The target is a YCII-related domain-containing protein from Micrococcaceae.

Target sequence: MSIFAVEYVYGPEAEEARVEHRPKHREWLAALAEAEVVLASGPYADGAGALLIINAADEAAVQELISQDPMTVGGGVTGLKISGWDPVIGQLSKYVG

Starting minibinder sequence: QSYLVHLFKKLLRLLRKMEKEGITEPDRRTFKIIFNYSSKAYKRKAREAKENPNVSKEVKEEIREEKRVFKEVIKMRKKVLGQ

A model of the two together, with the target as the first chain:
């Protein structure tokens, strides 16, 4: 199992879609956080994107997971970056393996 | 200690709660979200292991346990949710 940093880009053109789908998006995040699949998630302070910290087997599992995100399905995400991430320091270090 | 066994056991706990306390729509949606992810992750892992002749004994044993618990989830989902 590995940790991934997933960055959503929130382009201004999709704000209405984000507002519409945010409740279901947050419900989806809460379920996955309860399962320790999503370890942390939140929007950037400037509103231009969000960070998701995900515990998954590999990048393919991450792509499958985010394809089910109501925010993605609803058209609220205008860009995406997935990075393997090694939280060697801090409270998330227990997930390094 | 398999990650997928952990997820499947969380699903079993949620199904037992629904059986005992009644089915709520929030619990049904939570079950669906975790189940959709974990079942796809298991099926992909099992398929890849079948296609790889060099899979270790430890990984094979892990997949057998994952399959056993996944079967329990399927059986109880049908009992509790009729699916």
């Amino acid at each position: 199992m590995s940790i991934f940093a997933v960055e959503y880009v929130y382009g201004p053109e999709a704000e209405e879609a984000r507002v519409e789908h945010r409740p279901k998006h947050r419900e989806w995040l809460a379920a996955l956080a309860e399962a320790e699949v999503v370890l942390a998630s939140g929007p950037y302070a400037d509103g231009a994107g969000a960070l998701l910290i995900i515990n998954a087997a590999d990048e393919a599992a991450v792509q499958e997971l985010i394809s089910q995100d109501p925010m993605t399905v609803g058209g609220g995400v205008t860009g995406l970056k997935i990075s393997g991430w090694d939280p060697v320091i801090g409270q998330l270090s227990k997930y390094v393996g | 200690q398999s990650y997928l066994v952990h997820l499947f056991k969380k699903l079993l706990r949620l199904l037992r709660k629904m059986e005992k306390e009644g089915i709520t729509e929030p619990d049904r949606r939570t079950f669906k979200i975790i189940f959709n992810y974990s079942s796809k992750a298991y099926k992909r892992k099992a398929r890849e292991a079948k296609e790889n002749p060099n899979v270790s004994k430890e990984v094979k044993e892990e997949i057998r346990e994952e399959k056993r618990v996944f079967k329990e989830v399927i059986k109880m989902r049908k009992k509790v949710l009729g699916q």

All structures and effects on binding described here are computed predictions, not measurements.

## Mutant 1

Problem: What does T24→S, in a loop of the starting binder, do to binding?

Solution: Predicted binding is essentially unchanged. Neither threonine nor the smaller serine makes a lasting contact with the target, which probably explains why the lost methyl group matters little. The starting sequence remains the working design.

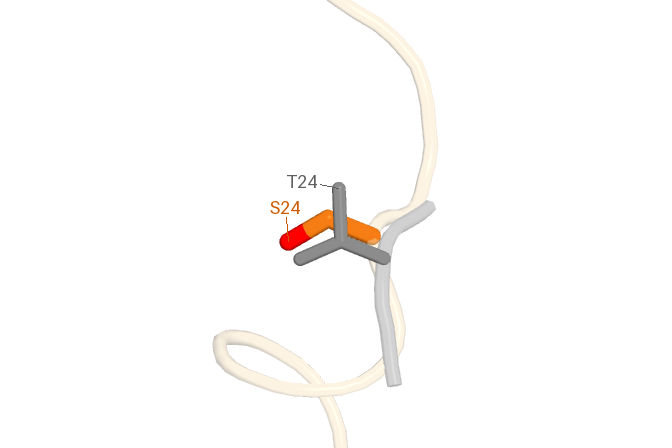
T24→S, with the old side chain gray and the new one orange; target residues, blue in these close-ups, are too distant to appear here. In every panel, a dashed line is a polar contact in that particular model; the description keeps to bonds found in a majority of the models.

## Mutant 2

Problem: How does the binder respond to I33→E/Y37→H in helix 2?

Solution: Predicted binding is greatly reduced. Binder I33 rests against target W28, A31 and L32, and binder Y37 against target V37 and L65, but the mutant cannot be placed reliably. A charged glutamate and a smaller, polar histidine probably suit this hydrophobic surface poorly. Neither is kept.

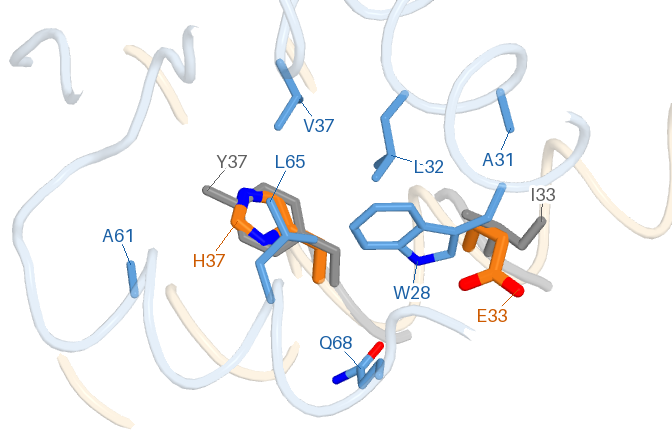
I33→E/Y37→H beside target W28, A31, L32, V37 and L65.

## Mutant 3

Problem: What follows from I33→M/K40→F, both in helix 2?

Solution: The pair sharply reduces predicted binding and is dropped. No dependable bound arrangement emerges. Phenylalanine cannot reproduce the salt bridge from binder K40 to target E64, and flexible methionine may fit the patch around target W28 less well than branched isoleucine. Either change could be responsible.

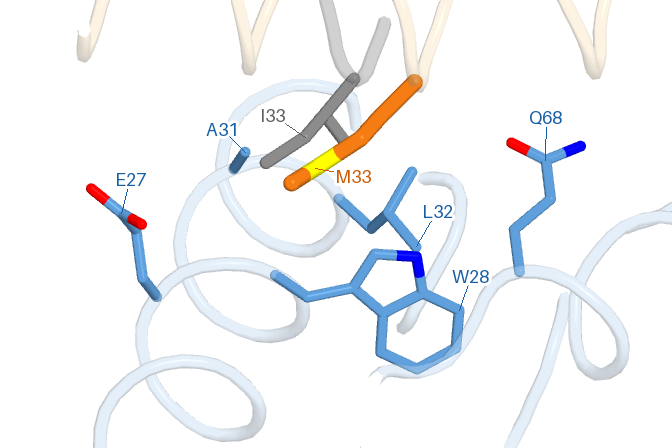
I33→M among target E27, W28, A31, L32 and Q68.

## Mutant 4

Problem: Does Y3→F/F70→L, in helices 1 and 3, alter binding?

Solution: Predicted binding stays about the same. Binder Y3 touches target M1 and N55 and hydrogen-bonds to the N55 backbone. Phenylalanine lacks the hydroxyl for that bond, but keeps both neighbours and adds target E36 and V37, perhaps an even trade. Binder position 70 stays out of the interface. The working design stands.

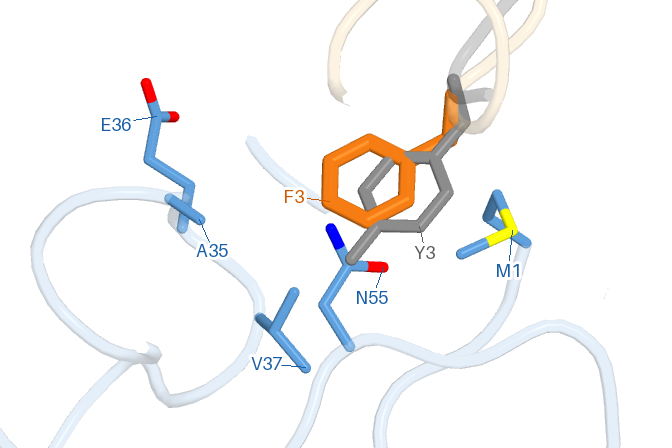
Y3→F with target M1, A35, E36, V37 and N55.

## Mutant 5

Problem: Helix 2 receives R29→W/I34→M. What is the effect?

Solution: Predicted binding is heavily reduced. Binder R29 forms a salt bridge with target E27, despite the like charge of target K24 nearby, and binder I34 lies against target A35. The mutant's position on the target is uncertain. Losing the charge pair, a branched side chain's fit, or both may be the cause, and the changes are discarded.

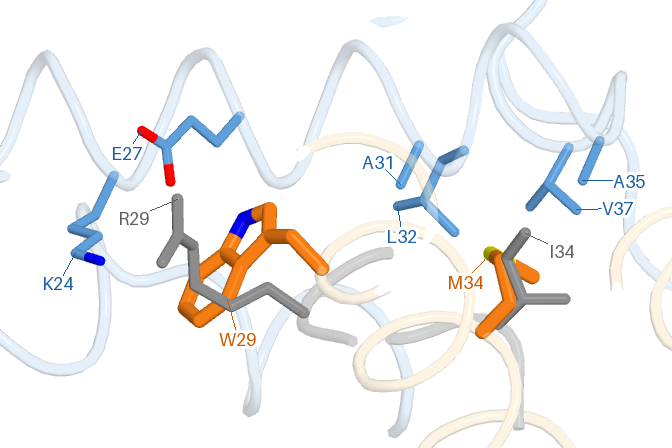
R29→W/I34→M near target K24, E27, A31 and A35.

## Mutant 6

Problem: What happens with A41→V in helix 2?

Solution: Predicted binding is improved. Alanine has no stable contact here, whereas valine reaches target A61. Its two extra methyl groups appear to fill space at the interface, outweighing a lost contact between binder L7 and target A35. This mutant becomes the working design.

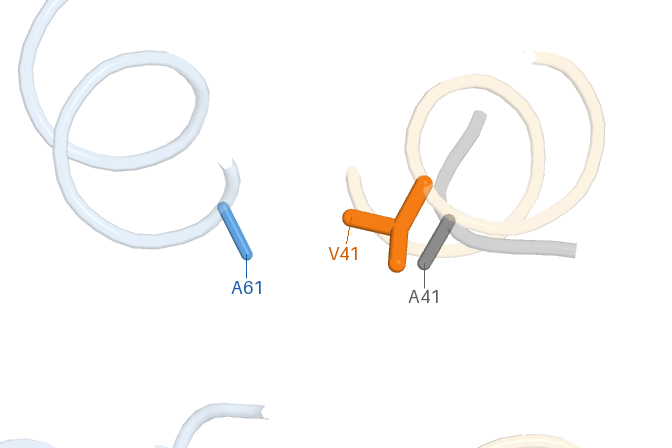
A41→V next to target A61.

## Mutant 7

Problem: How does H6→R/R44→F, in helices 1 and 2, compare with the working design?

Solution: The pair leaves predicted binding roughly unchanged. Binder H6 only grazes target A35 and E36, while arginine hydrogen-bonds to the A35 backbone. Binder R44 has a salt bridge to target D58 and leans on target A60, while phenylalanine merely brushes A60. Gain and loss may cancel, and neither change is adopted.

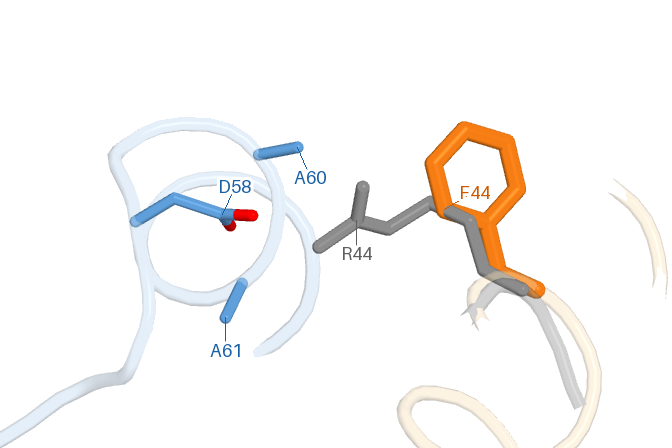
R44→F beside target D58, A60 and A61.

## Mutant 8

Problem: What does H6→R/K40→A, in helices 1 and 2, do?

Solution: Predicted binding is greatly improved. Binder A40 still touches target E64, though lysine's salt bridge is gone. At binder position 6, faint contacts shift from target A35 and E36 to M1 and N55, and binder I33 gains a contact with target E27.

These contacts do not readily explain so large a gain. Small, helix-favoring alanine may let helix 2 settle better, but its effect is not isolated. Both changes enter the working design.

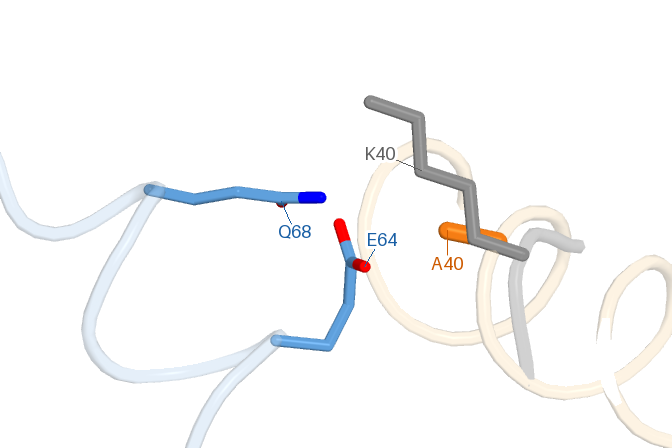
K40→A with target E64 and Q68.

## Mutant 9

Problem: What is the result of Y3→M/K10→F/I34→V, across helices 1 and 2?

Solution: Together they improve predicted binding. Binder M3 lies against target M1 and N55, giving up tyrosine's hydrogen bond and its contact with target A56. Binder F10 covers target E34 as well as the A35 that lysine touches, plausibly because its ring is broader. Binder V34 keeps isoleucine's contact with A35.

Elsewhere, hydrogen bonds form from binder T30 to target E34 and from binder Y37 to the backbone of target A61. Binder D27 comes near the like-charged target E34, and binder I33 loses target E27. No single change can take the credit, and all three are carried forward.

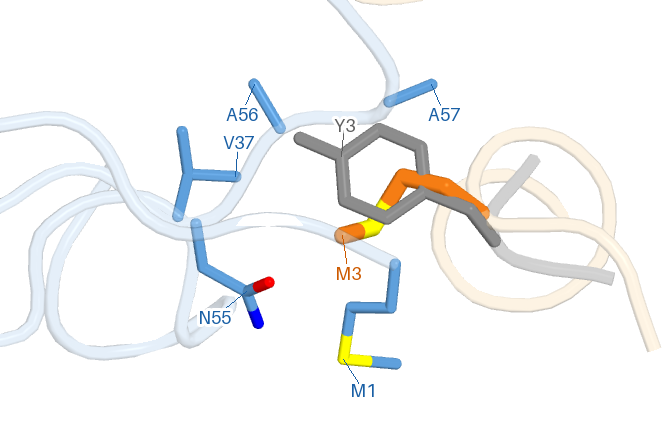
Y3→M among target M1, V37, N55, A56 and A57.

## Mutant 10

Problem: How does Y37→I/V41→R in helix 2 fare?

Solution: Predicted binding is strongly reduced, so the working design stays. Binder Y37 contacts target V37, E64 and L65 and hydrogen-bonds with target A61 and Q68, while binder V41 sits against A61 and E64. The mutant yields no trustworthy complex. Isoleucine probably lacks tyrosine's reach, and arginine may be too long for valine's space.

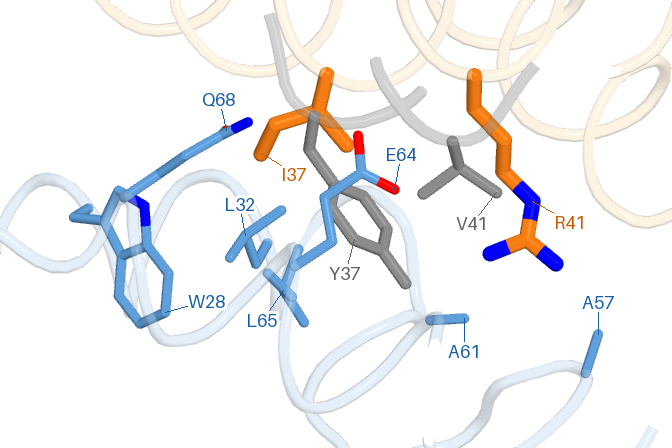
Y37→I/V41→R with target L32, A61, E64, L65 and Q68.

## Mutant 11

Problem: What comes of L7→F/R29→V/A40→P, in helices 1 and 2?

Solution: A large reduction in predicted binding follows. The three positions still touch target V37, E27 and E64, respectively, but valine cannot form the salt bridge to E27. The hydrogen bonds from binder T30 to target E34 and binder Y37 to target A61 also vanish, as does the like-charge approach of binder D27 to E34. Proline, lacking a backbone NH, may distort helix 2. None is retained.

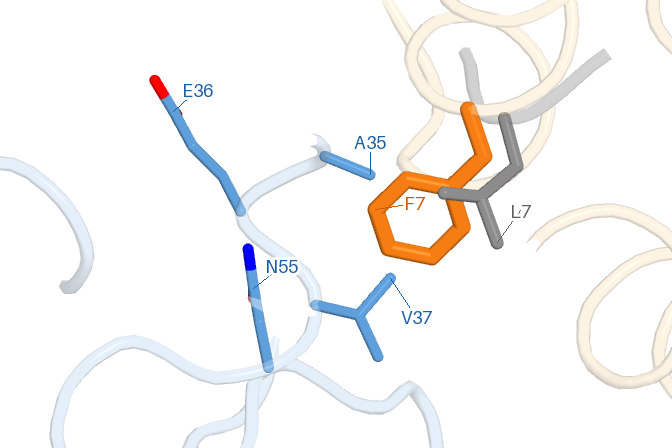
L7→F near target A35, E36, V37 and N55.

## Mutant 12

Problem: Helices 1 and 2 receive F10→S/V34→T/V41→A. How does binding respond?

Solution: Predicted binding is greatly reduced. Binder F10 and V34 both meet target A35, and binder V41 meets target A61 and E64, but the mutant has no reliable placement. Each change removes nonpolar surface, and one reverses the helpful A41→V, so poorer packing is a likely cause. The mutant is set aside.

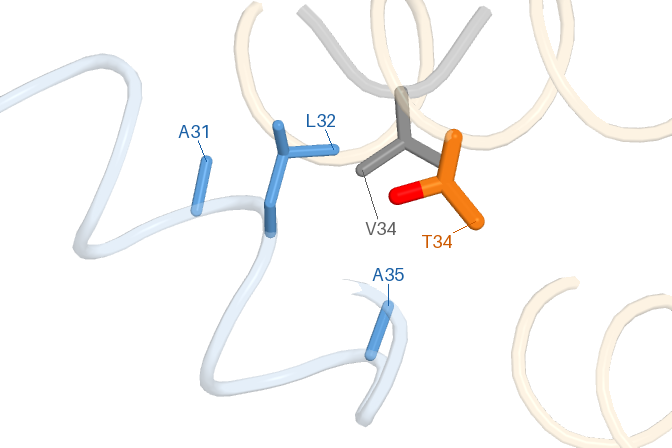
V34→T beside target A31, L32 and A35.

## Mutant 13

Problem: What effect does R29→N/Y37→M in helix 2 have?

Solution: It reduces predicted binding severely and is not kept. The mutant's contacts are too uncertain to read. Neutral asparagine cannot form a salt bridge with target E27, and methionine offers neither a ring nor a hydroxyl to the area around target L65 and A61. Both losses may contribute.

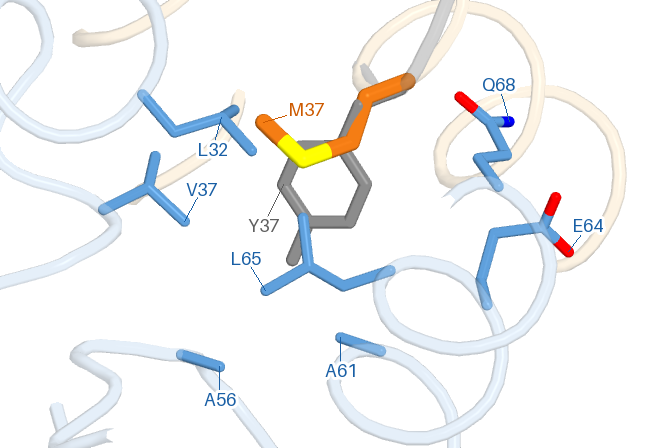
Y37→M laid onto the working design's pose, with target V37, A61, E64, L65 and Q68.

## Mutant 14

Problem: How does N36→K/Y37→V/R44→K, all in helix 2, compare?

Solution: Predicted binding is much reduced. Valine at binder position 37 touches only target L65. Binder K36 rests on target Q68 without asparagine's backbone hydrogen bond, and binder K44 scarcely reaches target E64, arginine's salt-bridge partner in the working design. Binder M3 shifts from target N55 to A57, and binder I33 gains target E27. Thinner contact along target E64 to Q68 probably explains the loss, and the changes are dropped.

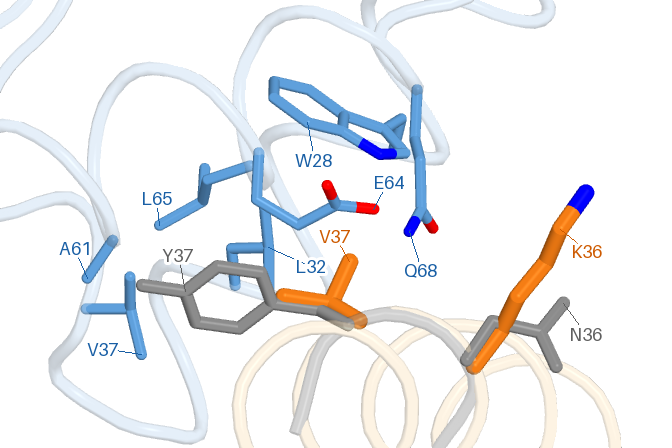
N36→K/Y37→V among target V37, A61, E64, L65 and Q68.

## Mutant 15

Problem: What does E66→D in helix 3 do?

Solution: Predicted binding is about the same, and the working design is retained. The change shortens the side chain while preserving its charge, and neither residue engages the target consistently.

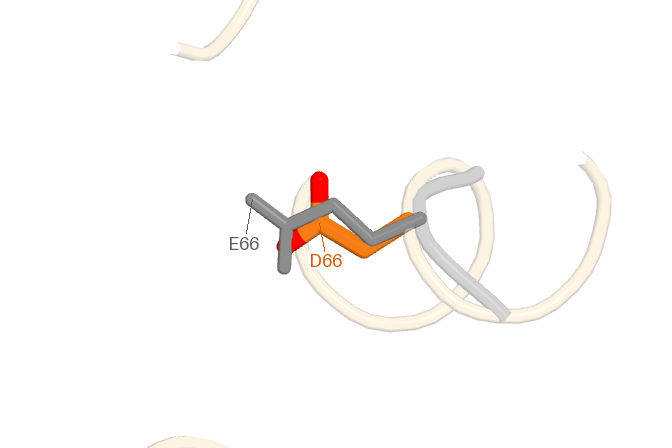
E66→D, with no target residue near enough to draw.

## Mutant 16

Problem: R6→N/K50→R/F70→L places one change in each helix. What results?

Solution: Predicted binding is reduced. Binder R6 lightly touches target M1 and E36, and asparagine has no lasting contact. Binder positions 50 and 70 have none before or after. The contacts explain little here, though lost attraction to acidic target residues or altered packing within the binder could matter. The mutant is not adopted.

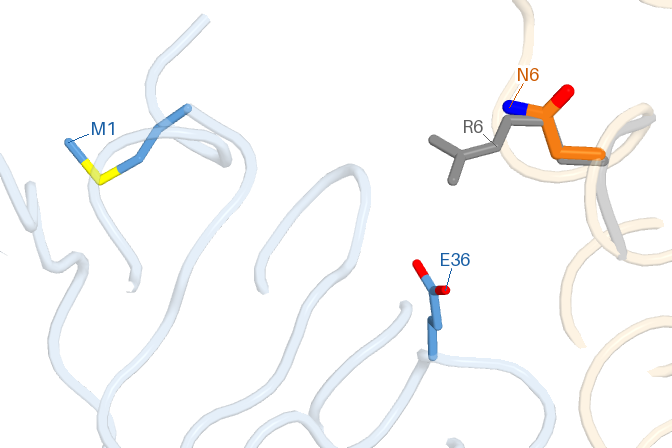
R6→N near target M1 and E36.

## Mutant 17

Problem: What happens with R29→K/Y37→V in helix 2?

Solution: Predicted binding is sharply reduced, and neither change is kept. Lysine preserves the salt bridge to target E27. Valine touches target L32 and L65 and keeps the backbone hydrogen bond with target Q68, but loses target V37, E64 and A61. This suggests that losing tyrosine is the main cost, although that change is not tested alone.

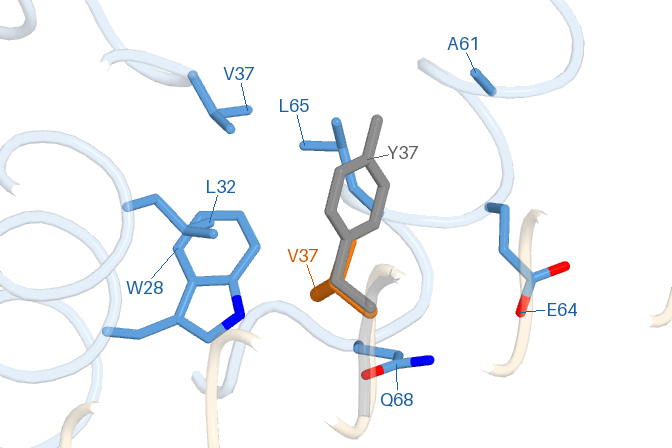
Y37→V with target L32, V37, A61, E64, L65 and Q68.

## The resulting design

The best design is mutant 9, which carries Y3→M/H6→R/K10→F/I34→V/K40→A/A41→V and has greatly improved predicted binding over the start.

Final sequence: QSMLVRLFKFLLRLLRKMEKEGITEPDRRTFKIVFNYSSAVYKRKAREAKENPNVSKEVKEEIREEKRVFKEVIKMRKKVLGQ

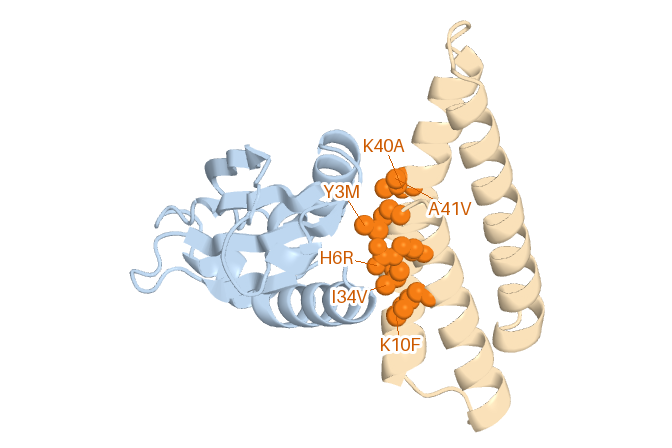
The whole final complex, with the target pale blue, the binder pale orange and side chains that differ from the start as orange spheres.

## What this target wants

The predictions favor a largely hydrophobic face on binder helix 2. At its centre, branched I33 meets target W28, A31 and L32, and aromatic Y37 spans target V37, E64 and L65 while hydrogen-bonding to the A61 backbone. Compact nonpolar residues at binder positions 34, 40 and 41 complete the face, with valine at 41 the only gain shown by a single change.

Polar contacts border this face, joining binder R29, T30, N36 and R44 to target E27, E34, Q68 and E64, respectively. On helix 1, the favored design has nonpolar M3, L7 and F10 against target M1, V37 and A35, plus arginine at position 6, whose role is unclear.

The predictions argue against replacing binder Y37 or I33, removing the positive charge at 29, stripping nonpolar surface from 10, 34 and 41, or putting proline in helix 2, though each warning rests on combined changes. Conservative changes away from the interface, as at binder positions 24 and 66, are expected to matter little.